# Substitutions in a minibinder against ribosomal protein uS15c

The target was small ribosomal subunit protein uS15c.

Target sequence: MIKNLSVRPSLIPREQRGSVESQVCYLTGRIKRLTEHLDLHGRDYSSQRGLWKIVGKRKRLLIYLFKKDRLRYKSLIGQLDMRGPR

Starting binder sequence: MNKRRLRRAERLYRLMADIIRDFKDEIEMLKASGKGDSSDAKILRRALDILEKRLRSFRRYIERLRAEAKEESS

Predicted complex (target, then binder):
């Protein structure tokens, strides 16, 4: 259901503060799952290309957030750090 | 024609390298905050390794384009 969302640029945030943050978290999860897939299927070049595209899209959203709202950017990065405690 | 193809490939390589550089910086920030050993950080590092291997392959392609352009120019 929710698998086709990388289409919209990051101009949605006015309605909901967490819209950009939610997309970054979603893409981070996609990166993790795709990386795990590629650990088992290293010759899946279509998936490698997809990984490249997802990382690039995530980078663009992070740059946008950094320029627009430094505090939200730092909060998001901190949330990502909290997801993987030792 | 060959010089334009080479310039386009070099531009794309630079964009790809910028993406990788920013991803590396993010991973370094995780390490600096004491979270570099998390399962999330380890998975992101593996993603980075995959992307770096692809970038190295693209660099070899650019080297072939440079060699072809040199032969054609004289």
């Amino acid at each position: 259901m929710i698998k086709n969302l990388s289409v919209r640029p990051s101009l949605i945030p006015r309605e909901q503060r967490g819209s950009v943050e939610s997309q970054v978290c979603y893409l981070t999860g996609r990166i993790k799952r795709l990386t795990e897939h590629l650990d088992l299927h290293g010759r899946d070049y279509s998936s490698q290309r997809g990984l490249w595209k997802i990382v690039g899209k995530r980078k663009r959203l992070l740059i946008y957030l950094f320029k627009k709202d430094r505090l939200r950017y730092k909060s998001l990065i901190g949330q990502l750090d909290m997801r993987g405690p030792r | 024609m060959n010089k334009r193809r080479l310039r386009r490939a070099e531009r794309l390589y630079r964009l790809m390298a910028d993406i990788i550089r920013d991803f590396k910086d993010e991973i370094e920030m995780l390490k600096a905050s004491g979270k570099g050993d998390s399962s999330d950080a380890k998975i992101l590092r593996r993603a980075l390794d995959i992307l770096e291997k692809r970038l190295r392959s693209f660099r070899r392609y650019i080297e072939r384009l440079r060699a072809e352009a040199k032969e054609e120019s004289s």

All structures and binding effects described here were computed, and none was measured.

## The binder helices around target W52 and T35

The R54M variant's affinity probably rose above that of the starting design. On binder helix 2, R54 had sat close to target R49, a like charge. Methionine removed that pairing and lay against target Q48 and W52, so relief of repulsion and a new nonpolar contact may both have helped. Binder I19 also traded target K59 for W52, while binder I20 lost W52. This variant became the reference, the design on which further substitutions were made and judged.

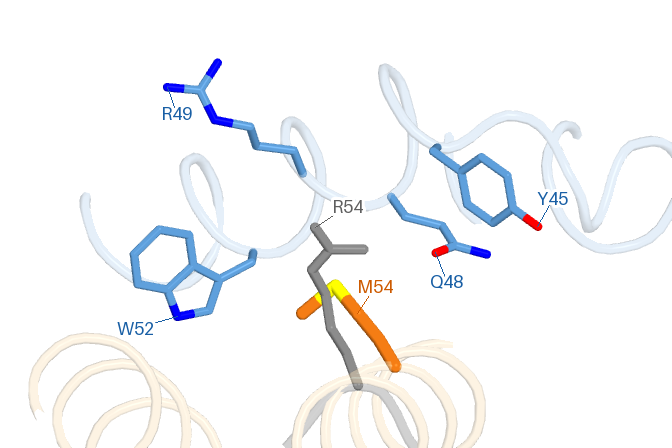
R54M beside target Y45, Q48, R49 and W52, with the old side chain gray, the new one orange and target residues blue. Only one of the repeated predictions is pictured each time, with dashes for its possible hydrogen bonds; the text follows the consensus of the predictions, so the two can differ.

I50M in the binder was expected to lower affinity for the target sharply. On helix 2, I50 had rested against target T35, L38 and L51. Methionine kept only L38 of these and reached D39, and the binder shifted on the target. In this setting, the longer, unbranched chain may have fitted poorly where isoleucine sat. The reference kept I50.

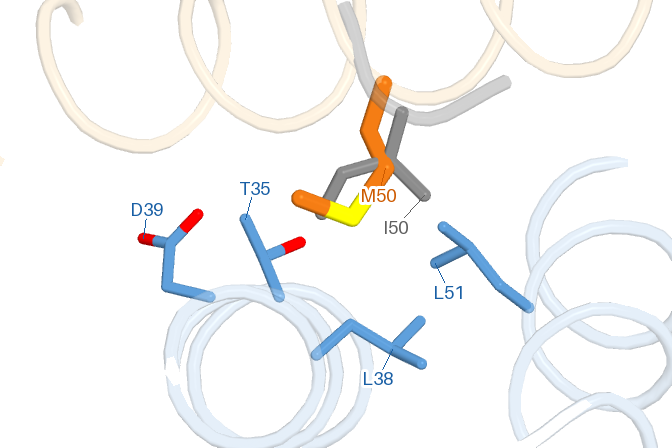
I50M with target T35, L38, D39 and L51.

A47V was flagged as probably far looser than the reference. Binder A47, on helix 2, had touched target T35, but the valine variant gave no reliable bound arrangement, leaving no new contacts to interpret. A plausible reading was that the site lacked room for a branched side chain. Alanine stayed.

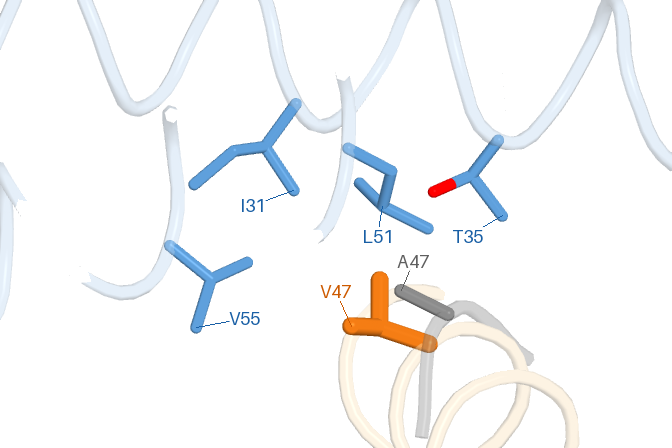
A47V with target I31, T35, L51 and V55.

In this model, M16R appeared to leave the binder better at binding the target. This helix 1 position contacted target W52 both before and after. Arginine can lay its charged group over a tryptophan ring, which might have explained the gain. Binder I20 and L55 also joined in at W52, and binder R46 reached target T35, although binder I50 lost target L51. M16R was carried forward with R54M.

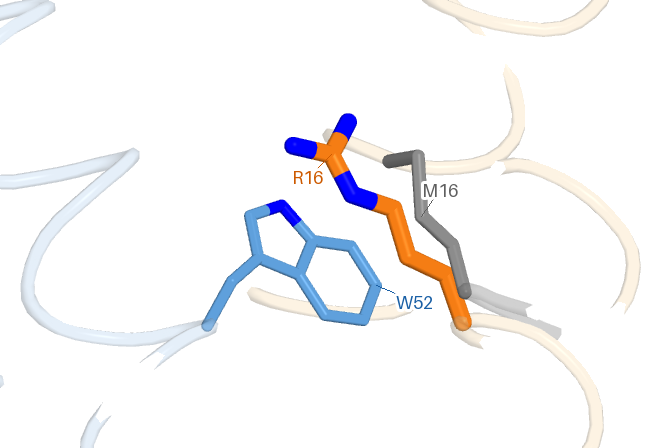
M16R with target W52.

Carrying I19Y, the modelled complex appeared less stable than the reference. On helix 1, I19 had covered target W52, V55 and G56. Tyrosine kept these and added K59, so the contacts alone did not explain the loss. Glycine leaves the target backbone exposed, and a compact aliphatic group may have matched that surface better than a ring. The substitution was dropped.

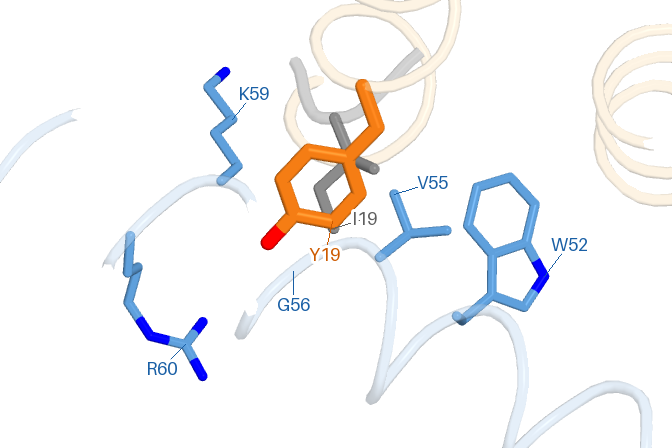
I19Y with target W52, V55, G56, K59 and R60.

The I19S variant's affinity probably sank below that of the reference. Serine only grazed target V55 and K59, giving up isoleucine's hold on the W52, V55 and G56 patch. It was presumably too small and polar to cover this surface, and a new contact between binder D40 and target R83 did not appear to compensate. I19 was retained.

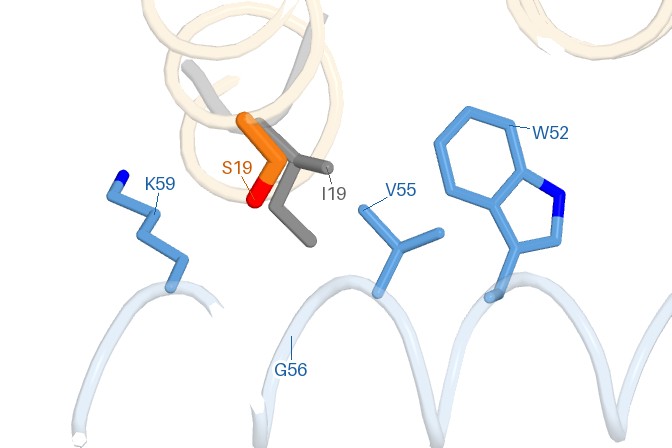
I19S with target W52, V55, G56 and K59.

## The binder loop and the start of helix 2

S38N was expected to leave affinity for the target intact. In the loop between the binder helices, serine and asparagine each just brushed target D81. Exchanging small polar residues at so light a contact seemed to matter little, and the reference kept S38.

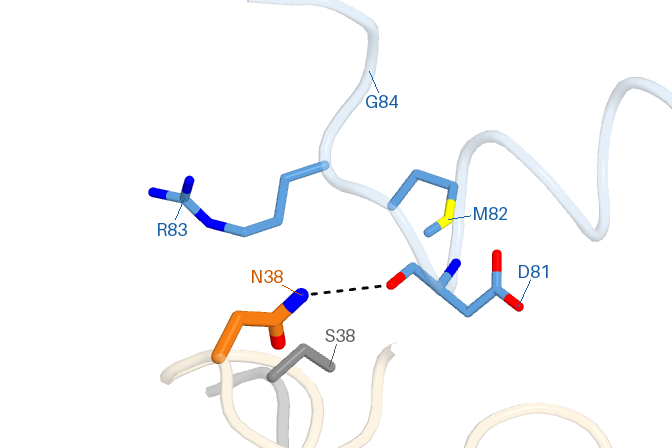
S38N with target D81, M82, R83 and G84.

A47K was marked as probably much looser than the reference. Lysine lost alanine's contact with target T35 and scarcely reached I31. The binder shifted, separating its I19, R46 and I50 from target G56, T35 and L38, respectively. Together with the valine result, this suggested that position 47 had to be small for the helices to sit close. Alanine again stayed.

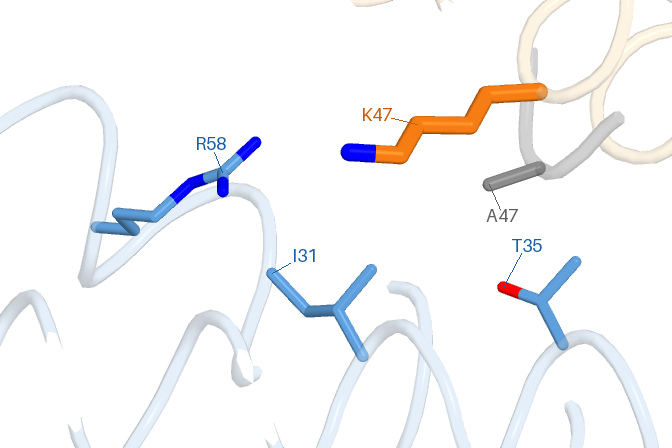
A47K with target I31, T35 and R58.

In the model, R46E left the binder no better or worse at binding the target. Arginine had leaned on target T35 and formed a salt bridge with D39, whereas glutamate only skimmed T35. Binder A47 and I50 lost T35, while binder D40 gained target L80 and binder M54 gained target L51. Either the salt bridge contributed little or the new contacts offset its loss. R46 remained.

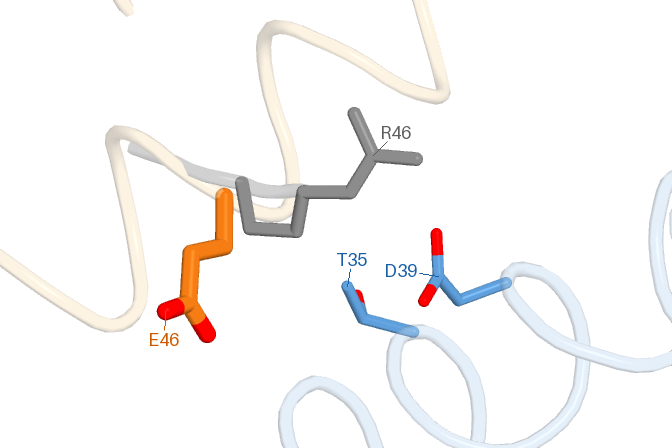
R46E with target T35 and D39.

With I43L/K70E, the predicted complex appeared less stable than the reference. Leucine at binder position 43 kept target K32 but exchanged T35 for E36. Position 70, near the far end of helix 2, had no lasting target contact as either residue. The loss could not be assigned to the altered shape or the charge reversal alone, and neither substitution was kept.

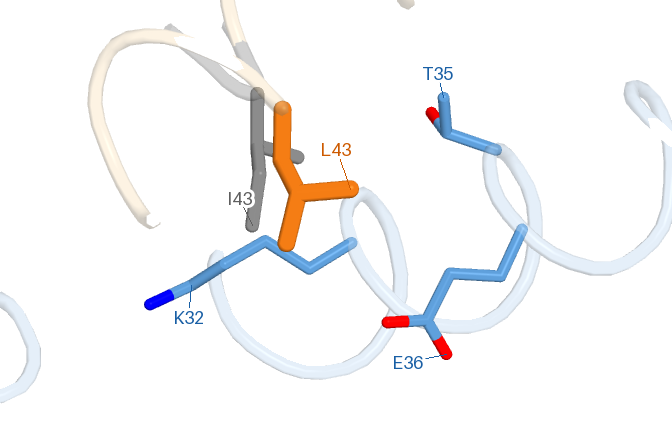
I43L with target K32, T35 and E36.

## Binder helix 1 opposite target W52 and G56

The R16Y variant's affinity probably fell below that of the reference. Tyrosine still met target W52, but binder L55 lost its contact with that ring. Arginine had now outperformed both methionine and tyrosine in the predictions, consistent with a benefit from positive charge beside the tryptophan or from better seating of L55. R16 was retained.

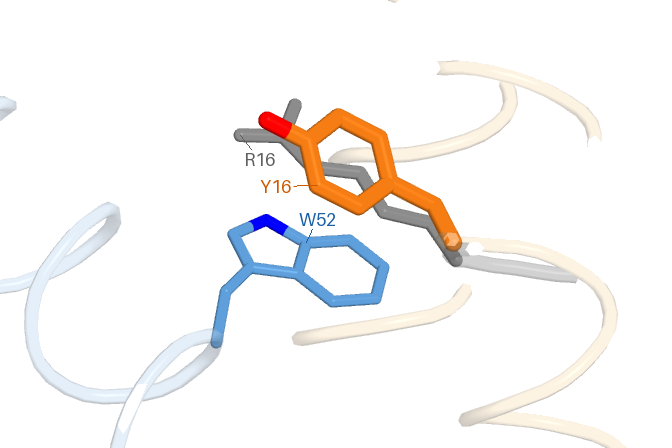
R16Y with target W52.

I19W in the binder was expected to lower affinity greatly. Tryptophan kept target W52 and G56, but target V55 lost contact with both this position and binder L51. The bulky ring may have disturbed the neighboring fit. With serine and tyrosine also disfavored, the site seemed to suit a medium-sized aliphatic side chain, and I19 stayed.

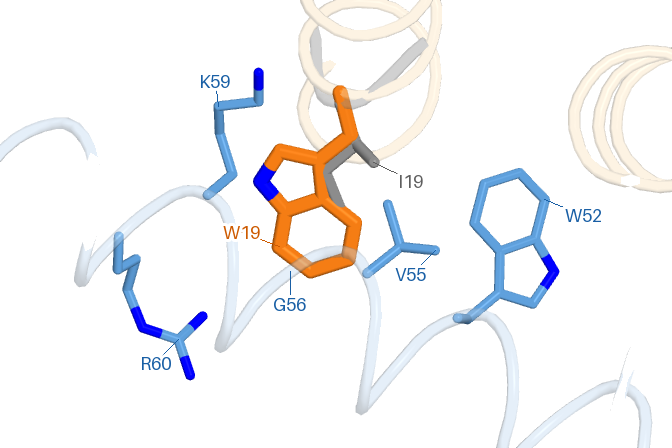
I19W with target W52, V55, G56, K59 and R60.

## Along binder helix 2

D40N/I50M was flagged as probably tighter than the reference. Binder D40 had formed a salt bridge with target K32, whereas asparagine settled against target L80. At binder position 50, methionine kept target L38 and exchanged T35 for D39. Binder R46 added a salt bridge to target E36, binder M54 reached target L51, and binder A47 lost target T35.

I50M alone had been strongly disfavored in an earlier reference, so its effect seemed to depend on its surroundings. Releasing K32 might have let the helix accommodate methionine, but D40N was never tried alone and M16R had also arrived in between. Both substitutions entered the reference.

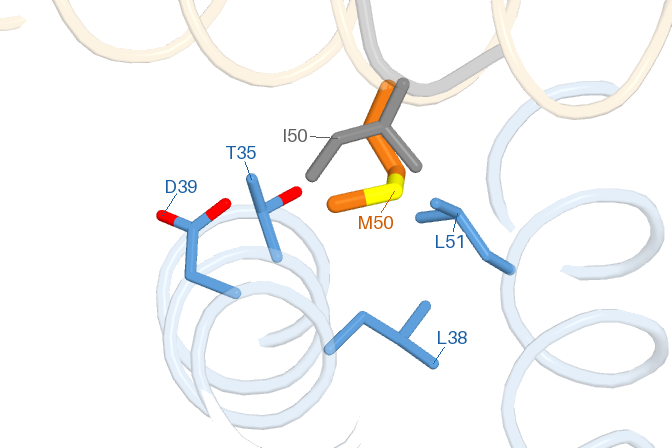
I50M, from the D40N/I50M variant, with target T35, L38 and D39.

In this model, S57N appeared to make binding neither better nor worse. Neither serine nor asparagine at this helix 2 position engaged the target consistently, which fitted the lack of effect. S57 was kept.

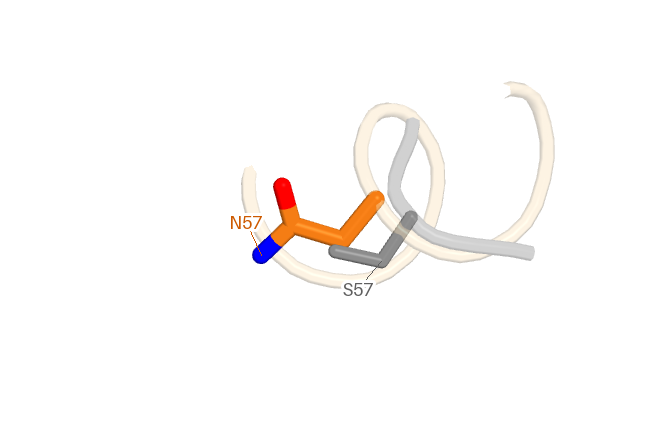
S57N, with no target residue near enough to be drawn.

Carrying L15I/R46W, the computed complex appeared as stable as the reference. Position 15, on binder helix 1, made no persistent target contact before or after. Tryptophan at position 46 lay across target T35, E36 and D39, giving up arginine's salt bridges to the acidic pair. Broad surface contact may have replaced the charge pairing, although R46E had already suggested a tolerant site. Neither substitution was carried forward.

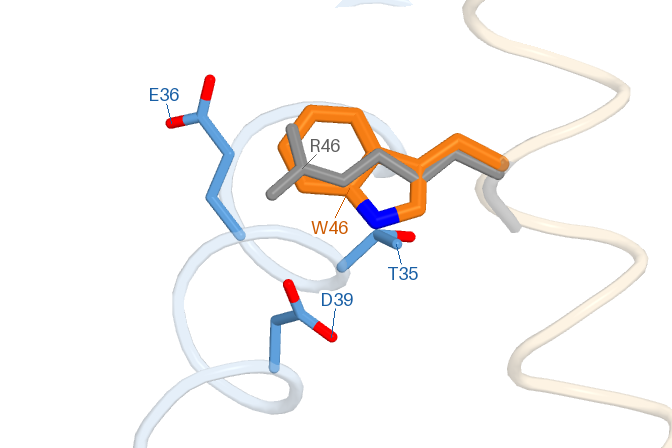
R46W with target T35, E36 and D39.

The I43L variant's affinity probably stayed level with that of the reference. Binder I43 now touched target T28 and K32, and leucine kept only K32. This raised the possibility that K70E had caused the earlier paired loss, but the reference had since changed, so the question stayed open. I43 remained.

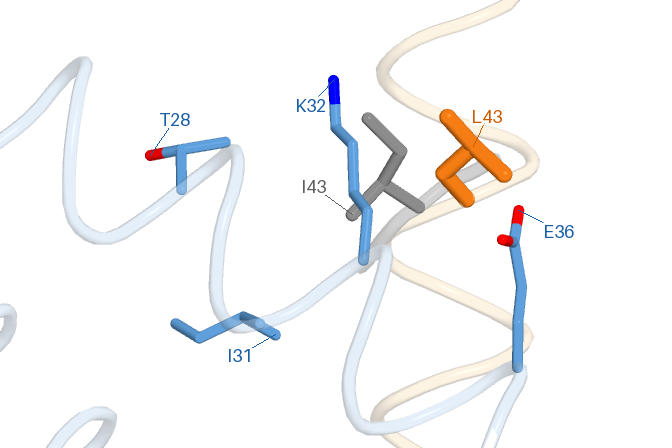
I43L with target T28, I31, K32 and E36.

## Binder helix 1 opposite target K59

D22F in the binder was expected to raise affinity for the target. Aspartate had formed a salt bridge with target K59. Phenylalanine stayed against that lysine and extended to target L62 and I63. Covering these nonpolar side chains plausibly repaid more than the lost salt bridge, which would have competed with water. D22F was kept.

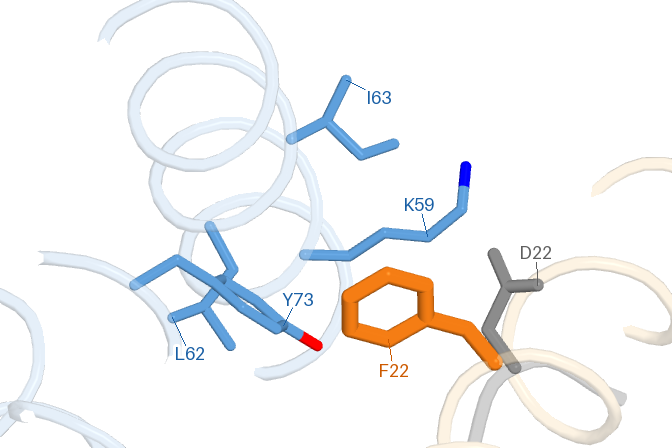
D22F with target K59, L62, I63 and Y73.

## The interface as a whole

The best design carried M16R/D22F/D40N/I50M/R54M and was predicted to bind far better than the starting design.

Final binder sequence: MNKRRLRRAERLYRLRADIIRFFKDEIEMLKASGKGDSSNAKILRRALDMLEKMLRSFRRYIERLRAEAKEESS

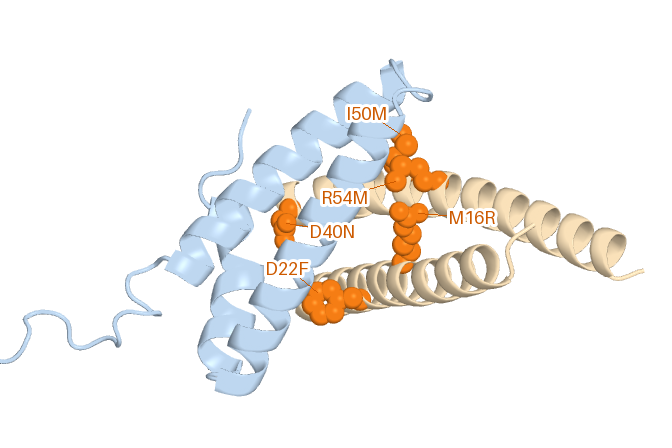
The final complex, with the target pale blue, the binder pale orange and side chains that differ from the start as orange spheres.

The predictions favored a binder that surrounded target W52 and V55, here with its R16, I19, I20, F23, L51, M54 and L55. Among the residues tried, they preferred arginine at 16, a compact aliphatic chain at 19 and an uncharged, nonpolar one at 54. An aromatic ring at 22 extended this surface to target L62 and I63. On helix 2, they favored alanine at 47, and methionine at 50 when accompanied by asparagine at 40.

Polar contacts completed the modelled interface: binder E26 with target R58, binder S38 with target D81, and binder R46 with target E36 and D39. Positions 38 and 46 tolerated the replacements tried, and 26 was untested. The predictions argued against larger side chains at 47, aromatic rings or serine at 19, tyrosine at 16, I50M on its own, and a positive charge at 54 facing target R49.